# Side-chain replacements in an antibody Fv against a nonstructural protein

Target, a nonstructural protein or one domain of it: MKLYALHDRKACAFSSFHVERSDAQASRGFADAVRAKDSVFSKYPEDFELVSLCDVHAEYDDLPTHMAVGAMEFRVVLSASQVVSLDAAASGQLSLLKEA

Starting Fv, with heavy (H:) and light (L:) chains numbered sequentially: VH: EVQLVQSGAEVKKPGSSVKVSCKASGYTFYYSLIHWVRQAPGQGLEWIGYIYPHDGTTKYAQKFQGRVTLTSDKSTSTAYMELSSLRSEDTAVYYCARDTEDTDSLGVWGQGTTVTVSS VL: DIQMTQSPSSLSASVGDRVTITCRASEHVLLFLSWYQQKPGKVPKLLIYNAFKLEEGVPSRFSGSGSGTDFTLTISSLQPEDVATYYCQHNFTPPYTFGQGTRLEIK

Backbone model:
């Protein structure tokens, strides 16, 4: 599992900390938030991104005394700009996905 | 080095069951999904399902629902696939593969286990 | 379930040619699509993940692109060792289905 957060690049802040099993699961929730009516994320798509912060494993057997946390590693998973661009491409406008 | 080593080839009769093992090494076994994929002779790749060894959660392709059982043993770092009610069309190479949470893709594959179902 | 349809089913090309293989998802998968190479008698090998990112050790002549439902694998200059069958797979939500494969041969 990994710890994800919303990164607001303009405010230089992290929020909406949550644990998901995979980038795809985390990205579904983020994409839904970008697509929501009157979403601030689609109004300012350059400002917002979904990030993965570290590996996280919760030990809850007999005594859940602490979480195992990997090294902190900032990684951008998906930006609000990418969601907007991918949705525009899927509607038949333009292919905006870059080659690596 | 991450490795997946599978059990040897099996020859089975129709109606029987097969259990293939996949021993993992080089990473923390129960933190990654183990997927199972098969390939019939001359055919493409077919996703069977996965297991999350951490909590035992499984997902199966609908085609295999009711015939496949995925299990794992954390103490031996081994995943298992059992396929029951075997038919000739189940003749295939069966692969295990590790899902990497960072990429959600199958970066490490076992060597494959040939299962032959013949009368 | 999300269905993955590859095109073409097979193709022949000459060394040095630009080769393009396409994959279409029946539903939007964002960027969660992988490409695999399987050489004859070998196990599959991951080439591209997240639609356009090269797996470590993969030659830079391989590239990927896509638009949430329509994805492309490109080989900029075909080499003899690229003879293989290529598969796409989505990694968006279970079941993680594969395309039917594209067989690539040298003419």
């Amino acid at each position: 599992m990994k710890l994800y957060a919303l990164h607001d690049r303009k405010a230089c802040a992290f929020s909406s900390f949550h644990v998901e099993r995979s980038d795809a699961q985390a990205s579904r929730g983020f994409a839904d938030a970008v697509r929501a009516k009157d979403s601030v994320f689609s109004k300012y798509p350059e400002d917002f991104e979904l990030v993965s912060l570290c590996d996280v494993h919760a030990e809850y057997d007999d005594l859940p005394t602490h979480m195992a946390v990997g090294a902190m590693e900032f990684r951008v998973v998906l930006s609000a700009s990418q969601v907007v661009s991918l949705d525009a491409a899927a509607s038949g406008q333009l292919s905006l996905l870059k080659e690596a | 080095e991450v490795q997946l080593v599978q059990s040897g080839a099996e020859v089975k009769k129709p109606g029987s069951s097969v259990k293939v093992s996949c021993k993992a090494s080089g990473y923390t076994f129960y933190y990654s999904l183990i997927h199972w994929v098969r390939q019939a002779p001359g055919q493409g790749l077919e996703w069977i399902g996965y297991i999350y060894p951490h909590d035992g959660t499984t997902k199966y392709a609908q085609k295999f629902q009711g015939r496949v059982t995925l299990t794992s043993d954390k103490s031996t770092s081994t995943a298992y696939m059992e396929l029951s009610s075997l038919r000739s069309e189940d003749t295939a190479v069966y692969y295990c593969a590790r899902d990497t949470e960072d990429t959600d893709s199958l970066g490490v594959w076992g060597q494959g286990t040939t299962v032959t179902v013949s009368s | 379930d999300i269905q993955m349809t590859q095109s073409p089913s097979s193709l022949s090309a000459s060394v040095g040619d630009r080769v393009t293989i396409t994959c279409r998802a029946s539903e939007h998968v964002l960027l969660f699509l992988s490409w695999y190479q399987q050489k004859p008698g070998k196990v599959p090998k991951l080439l591209i993940y997240n639609a356009f990112k090269l797996e470590e050790g993969v030659p830079s002549r391989f590239s990927g692109s896509g638009s949430g439902t329509d994805f492309t694998l490109t080989i900029s200059s075909l080499q003899p060792e690229d003879v293989a069958t290529y598969y796409c797979q989505h990694n968006f939500t279970p079941p993680y289905t594969f395309g039917q494969g594209t067989r690539l041969e040298i003419k």

All structures and binding effects here were inferred by computation, not observed.

## Variant 1: CDR-H3 and CDR-L3

Swapping in H:D102G, L:F92W and L:Y96H gave a stronger predicted binder. H:Asp102 had touched the target's Lys2 but lay near the like charge of Asp55 (unprefixed residues are the target's). Glycine removed that charge and formed a backbone-to-backbone hydrogen bond with Asp23. The larger L:Trp92 kept the Arg28 contact and added Ala24, while L:His96 lost the tyrosine's hydrogen bond to Arg21. Relieved repulsion and broader packing may have outweighed that loss. This variant became the parent, the base for further replacements.

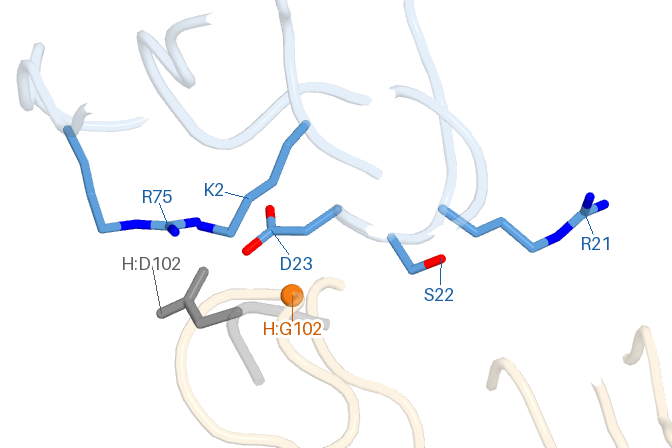
H:D102G near Lys2 and Asp23, with the old side chain gray, the new residue orange and the target blue. In every panel, a dashed line is a polar contact in that particular model; a bond that most other predictions lack is treated as absent in the text.

## Variant 2: CDR-L1 and CDR-L3

Together, L:H28V, L:L30M and L:N91V made the binder stickier in the model. Leucine at L:30 had touched only Leu86, whereas flexible methionine reached Leu78, Val83 and Leu86, a hydrophobic patch whose burial plausibly helped. L:Val28 gave up histidine's hydrogen bond to Asp87, and L:91 only grazed Ala24 before and after. This became the new parent.

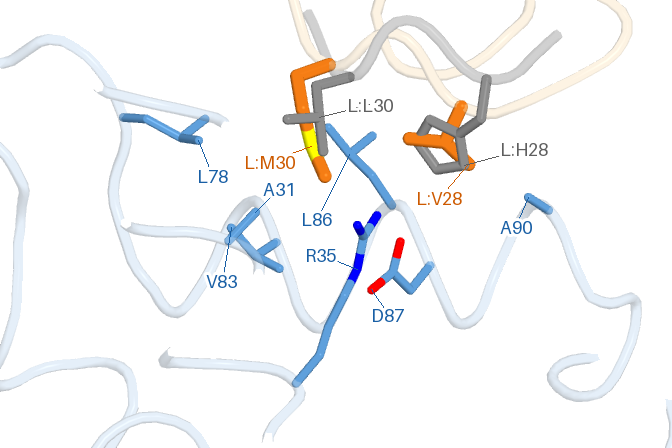
L:L30M and L:H28V with Leu78, Val83, Leu86 and Asp87.

## Variant 3: CDR-H1 and CDR-H2

The H:Y31F and H:H54G replacements decreased predicted affinity. H:Phe31 extended its packing from His57 to Asp55, Val56 and Ala68, but glycine lost the contact of H:His54 with Met1. That loss, or glycine's extra flexibility, may have outweighed the gains. The parent stayed.

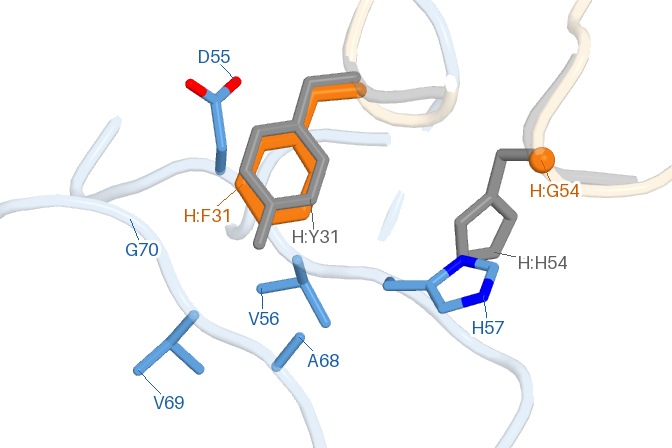
H:Y31F and H:H54G near Asp55, Val56 and His57, with the old binder overlaid on the new pose.

## Variant 4: CDR-H1, CDR-H2 and CDR-L3

With H:L33V, H:H54Y and L:T93D swapped in, the design was predicted to bind much like the parent. H:Val33 still packed against Arg21, H:Tyr54 added Ala58 to the Met1 contact, and L:Asp93 replaced threonine's packing on Arg28 with a salt bridge. The contacts did not explain the lack of gain, and the parent was kept.

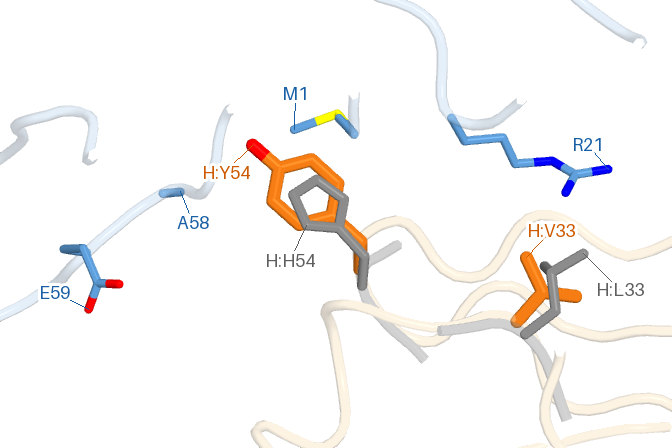
H:H54Y and H:L33V with Met1, Arg21 and Ala58.

## Variant 5: CDR-H2 and CDR-L1

H:Y50K and L:L31V rendered the modelled binder far less sticky. H:Tyr50 had packed against Arg21 and hydrogen-bonded to it; lysine made no lasting contact, perhaps because both side chains are positive. L:31 only brushed Gln82 in either form, making H:50 the likelier cause. Both replacements were dropped.

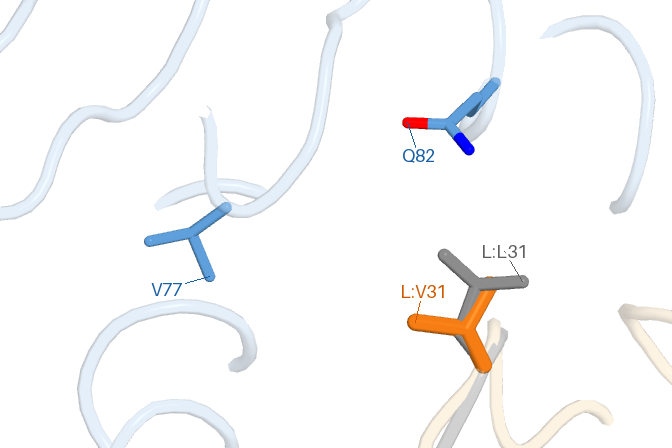
L:L31V near Val77 and Gln82.

## Variant 6: CDR-H1 and CDR-L3

Introducing H:Y30T, L:V91S and L:W92F lowered the computed affinity. L:Phe92 kept the contacts with Ser27 and Arg28 but, being smaller than tryptophan, missed Ala31 on the same helix. H:Thr30 lost most of tyrosine's packing on Glu59, and L:91 remained marginal. Reduced aromatic coverage was a plausible cause, and the parent stood.

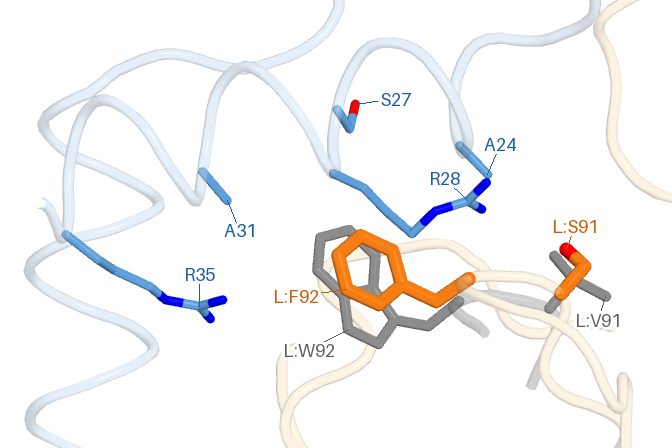
L:W92F and L:V91S with Ala24, Ser27, Arg28 and Ala31.

## Variant 7: CDR-H3 and CDR-L3

Swapping in H:D104H and L:T93V left a much weaker predicted binder. Histidine preserved the hydrogen bond from H:104 to Ser22 but lost aspartate's salt bridge with Arg21. L:Val93 packed against Arg28 as threonine had, so the missing negative charge was the main suspect. Neither replacement was kept.

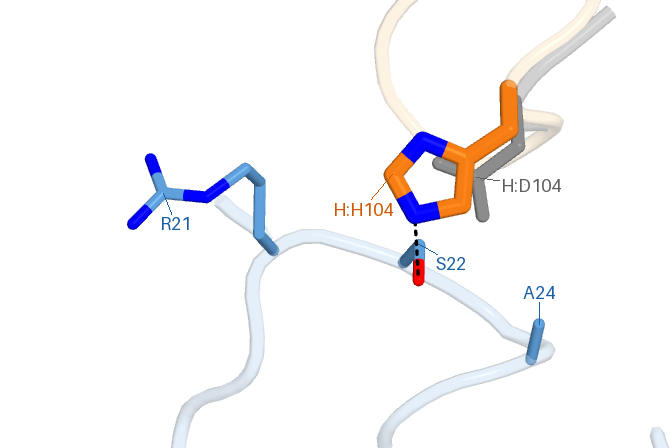
H:D104H beside Arg21 and Ser22.

## Variant 8: CDR-L3

In the model, L:T93D with L:P94D made the binder stickier. L:Asp93 retained the packing against Arg28 and added a salt bridge. L:Pro94 had grazed Arg28, while L:Asp94 made no stable contact. Elsewhere, H:Tyr31 gained a hydrogen bond to Glu59, and L:Thr69 one to Gln93. Negative charge near Arg28 probably helped, although the same bridge had brought no net gain in variant 4. This became the parent.

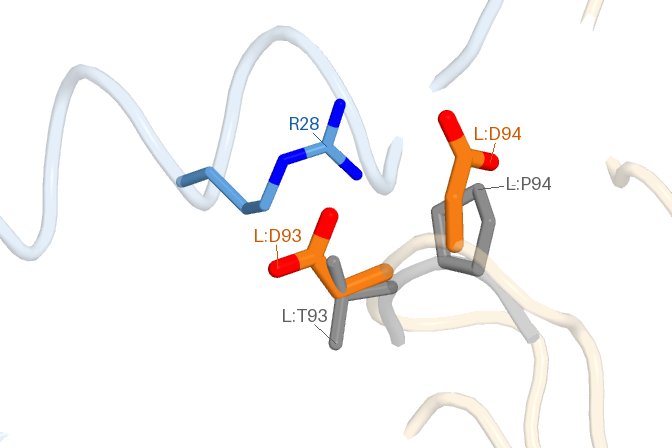
L:T93D and L:P94D beside Arg28.

## Variant 9: CDR-H1 and CDR-H3

The H:Y30P and H:G102T replacements left predicted affinity essentially unchanged. Proline removed only faint contacts with Ala58 and Glu59. H:Thr102 kept the backbone bond to Asp23 and packed against Lys2, suggesting room for a small, neutral side chain. The parent was retained.

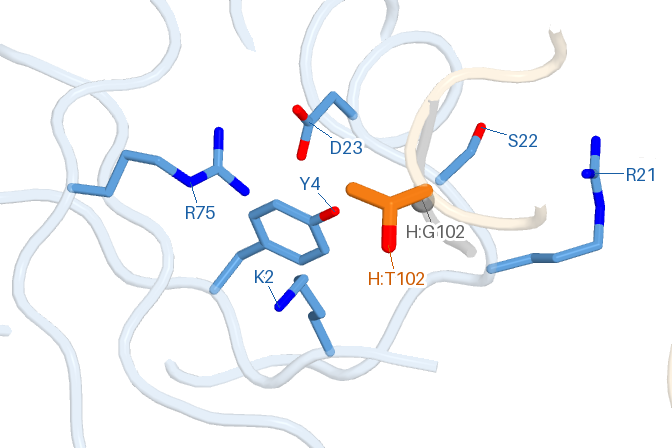
H:G102T with Lys2 and Asp23.

## Variant 10: CDR-H1 and CDR-H2

Swapping in just H:L33V and H:H54Y gave predicted binding on a par with the parent. Valine again preserved the Arg21 contact. H:His54 had only skimmed Ala58 and Tyr60, whereas tyrosine packed against both and Met1. However, H:Glu101 lost its hold on His57, possibly offsetting the gain. The parent stayed.

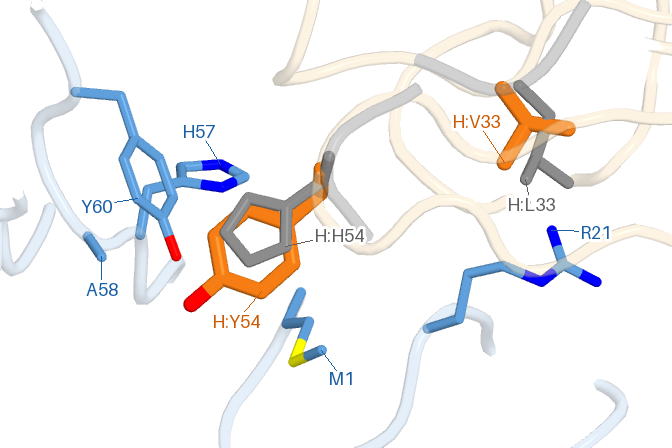
H:H54Y and H:L33V with Met1, Arg21, Ala58 and Tyr60.

## Variant 11: CDR-H1, CDR-H3 and CDR-L1

H:Y30P, H:G102D and L:V28H rendered the binder far less sticky in the prediction. H:Pro30 again made no contact, and L:His28 recovered its hydrogen bond to Asp87. H:Asp102 formed a salt bridge with Lys2 but brought negative charge back near Asp55, while H:Glu101 lost its hydrogen bonds to Met1 and His57. Since H:Pro30 had been tolerated in variant 9, crowded acidic groups were a plausible, though unisolated, cause. The variant was discarded.

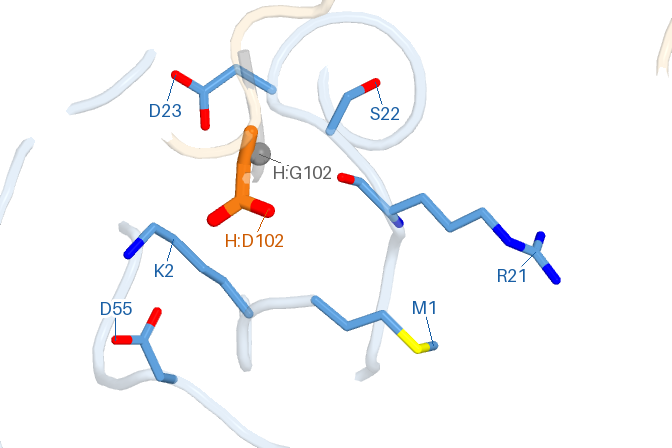
H:G102D with Lys2, Asp23 and Asp55.

## Variant 12: CDR-H1 and CDR-H3

Introducing H:Y30H, H:Y31F and H:E101S decreased the computed affinity. H:30 stayed peripheral, and H:Phe31 still packed against His57 but lacked the hydroxyl that had bonded to Glu59. The short H:Ser101 lost glutamate's hydrogen bonds to His57 and the Met1 backbone. These losses apparently outweighed removing a charge near Asp55, and the parent remained.

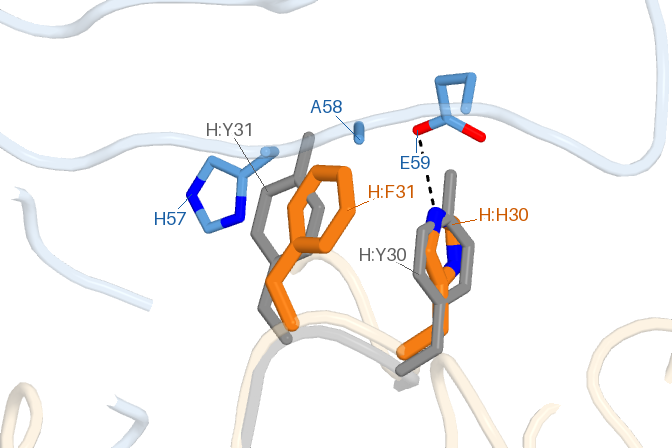
H:Y31F and H:Y30H with His57, Ala58 and Glu59.

## Variant 13: CDR-H2 and CDR-L1

With H:H54M, L:V28M and L:M30W swapped in, the predicted binder ended up much weaker. H:Met54 packed against His57, and L:Met28 touched Leu86 as valine had. L:Trp30 kept Val83 and Leu86 but lost Leu78, so its rigid ring may have fitted the patch poorly. H:Tyr50 also lost its bond to Arg21. None was carried forward.

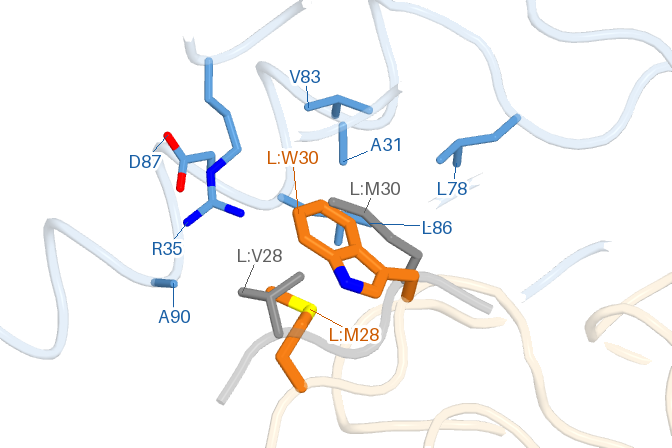
L:M30W and L:V28M with Leu78, Val83 and Leu86.

## Variant 14: CDR-H1, CDR-H2 and CDR-L1

H:Y30N, H:Y50N and L:F32L made the modelled binder far less sticky. Neither asparagine held a target contact, which at H:50 cost the hydrogen bond to Arg21. L:Phe32 had covered Asp23, Ala24 and Ser27, but leucine reached only Ala24. Either loss could have mattered, and the parent was kept.

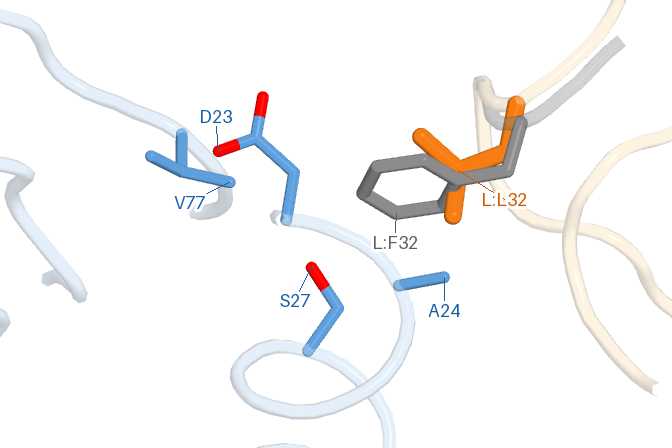
L:F32L with Asp23, Ala24 and Ser27.

## Variant 15: CDR-H1, CDR-H2 and CDR-L1

The H:Y31L, H:Y52F and L:F32N replacements sharply decreased predicted affinity. The original rings had contacted His57 and Glu59, Met1, and the Asp23 helix, respectively. The variant could not be placed reliably on the target, so no new contacts could be read to explain the drop. It was set aside.

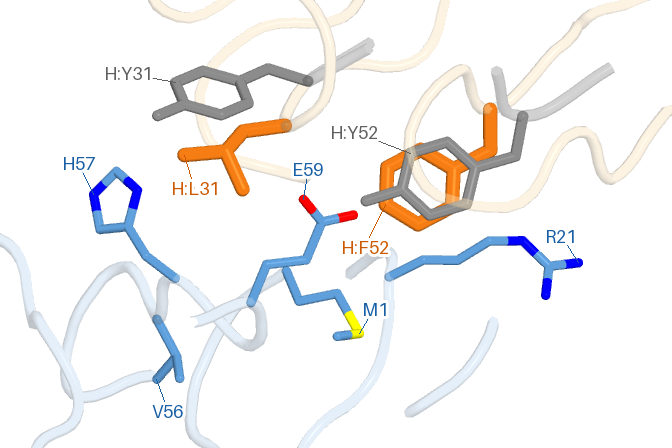
H:Y31L and H:Y52F with Met1, His57 and Glu59.

## Variant 16: CDR-H2

Swapping in H:Y50P and H:Y52L produced a weaker predicted binder. H:Leu52 preserved the packing on Met1, but H:Pro50, lacking a hydroxyl, only grazed Arg21. H:Tyr31 and H:Glu101 also lost their hydrogen bonds, suggesting a wider disturbance. The parent stayed.

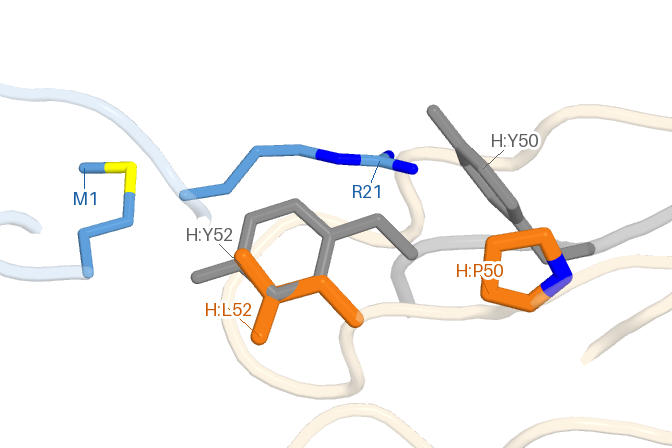
H:Y52L and H:Y50P with Met1 and Arg21.

## The best design and what the target favors

Variant 8, which also carried the replacements of variants 1 and 2, was best overall. It had a confidently modelled interface and was predicted to bind far better than the start.

Final sequence: VH: EVQLVQSGAEVKKPGSSVKVSCKASGYTFYYSLIHWVRQAPGQGLEWIGYIYPHDGTTKYAQKFQGRVTLTSDKSTSTAYMELSSLRSEDTAVYYCARDTEGTDSLGVWGQGTTVTVSS VL: DIQMTQSPSSLSASVGDRVTITCRASEVVMLFLSWYQQKPGKVPKLLIYNAFKLEEGVPSRFSGSGSGTDFTLTISSLQPEDVATYYCQHVWDDPHTFGQGTRLEIK

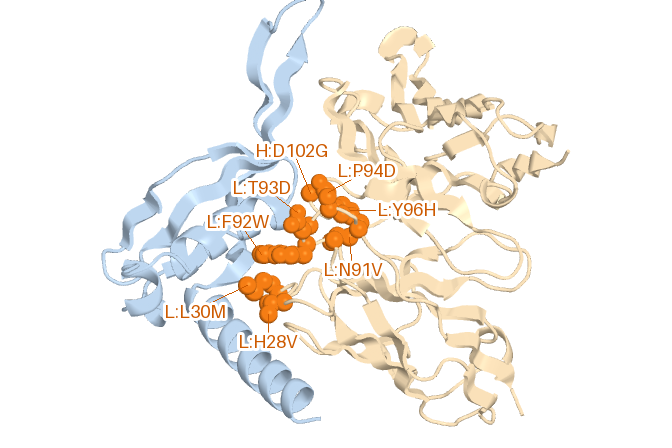
The final complex, with the target pale blue, the binder pale orange and the changed side chains as orange spheres.

Replacements always came in groups, so preferences at single positions remained inferences. Around Arg21 and Ser22, the predictions favored H:Tyr50 and H:Asp104 as polar partners. Along the helix from Asp23 to Ala31, they favored the broad rings of L:Phe32 and L:Trp92, with acidic L:Asp93 facing Arg28. The Leu78, Val83 and Leu86 patch suited a flexible hydrophobic L:Met30, while H:Tyr31 and H:Glu101 supplied hydrogen bonds to Glu59, His57 and Met1.

H:30, H:33, H:54 and H:102 tolerated some change, with H:102 best left small and neutral. The predictions argued against another acid near Asp55, a positive charge beside Arg21, a bulky ring at L:30, and losing the aromatic side chains at H:50 and L:32.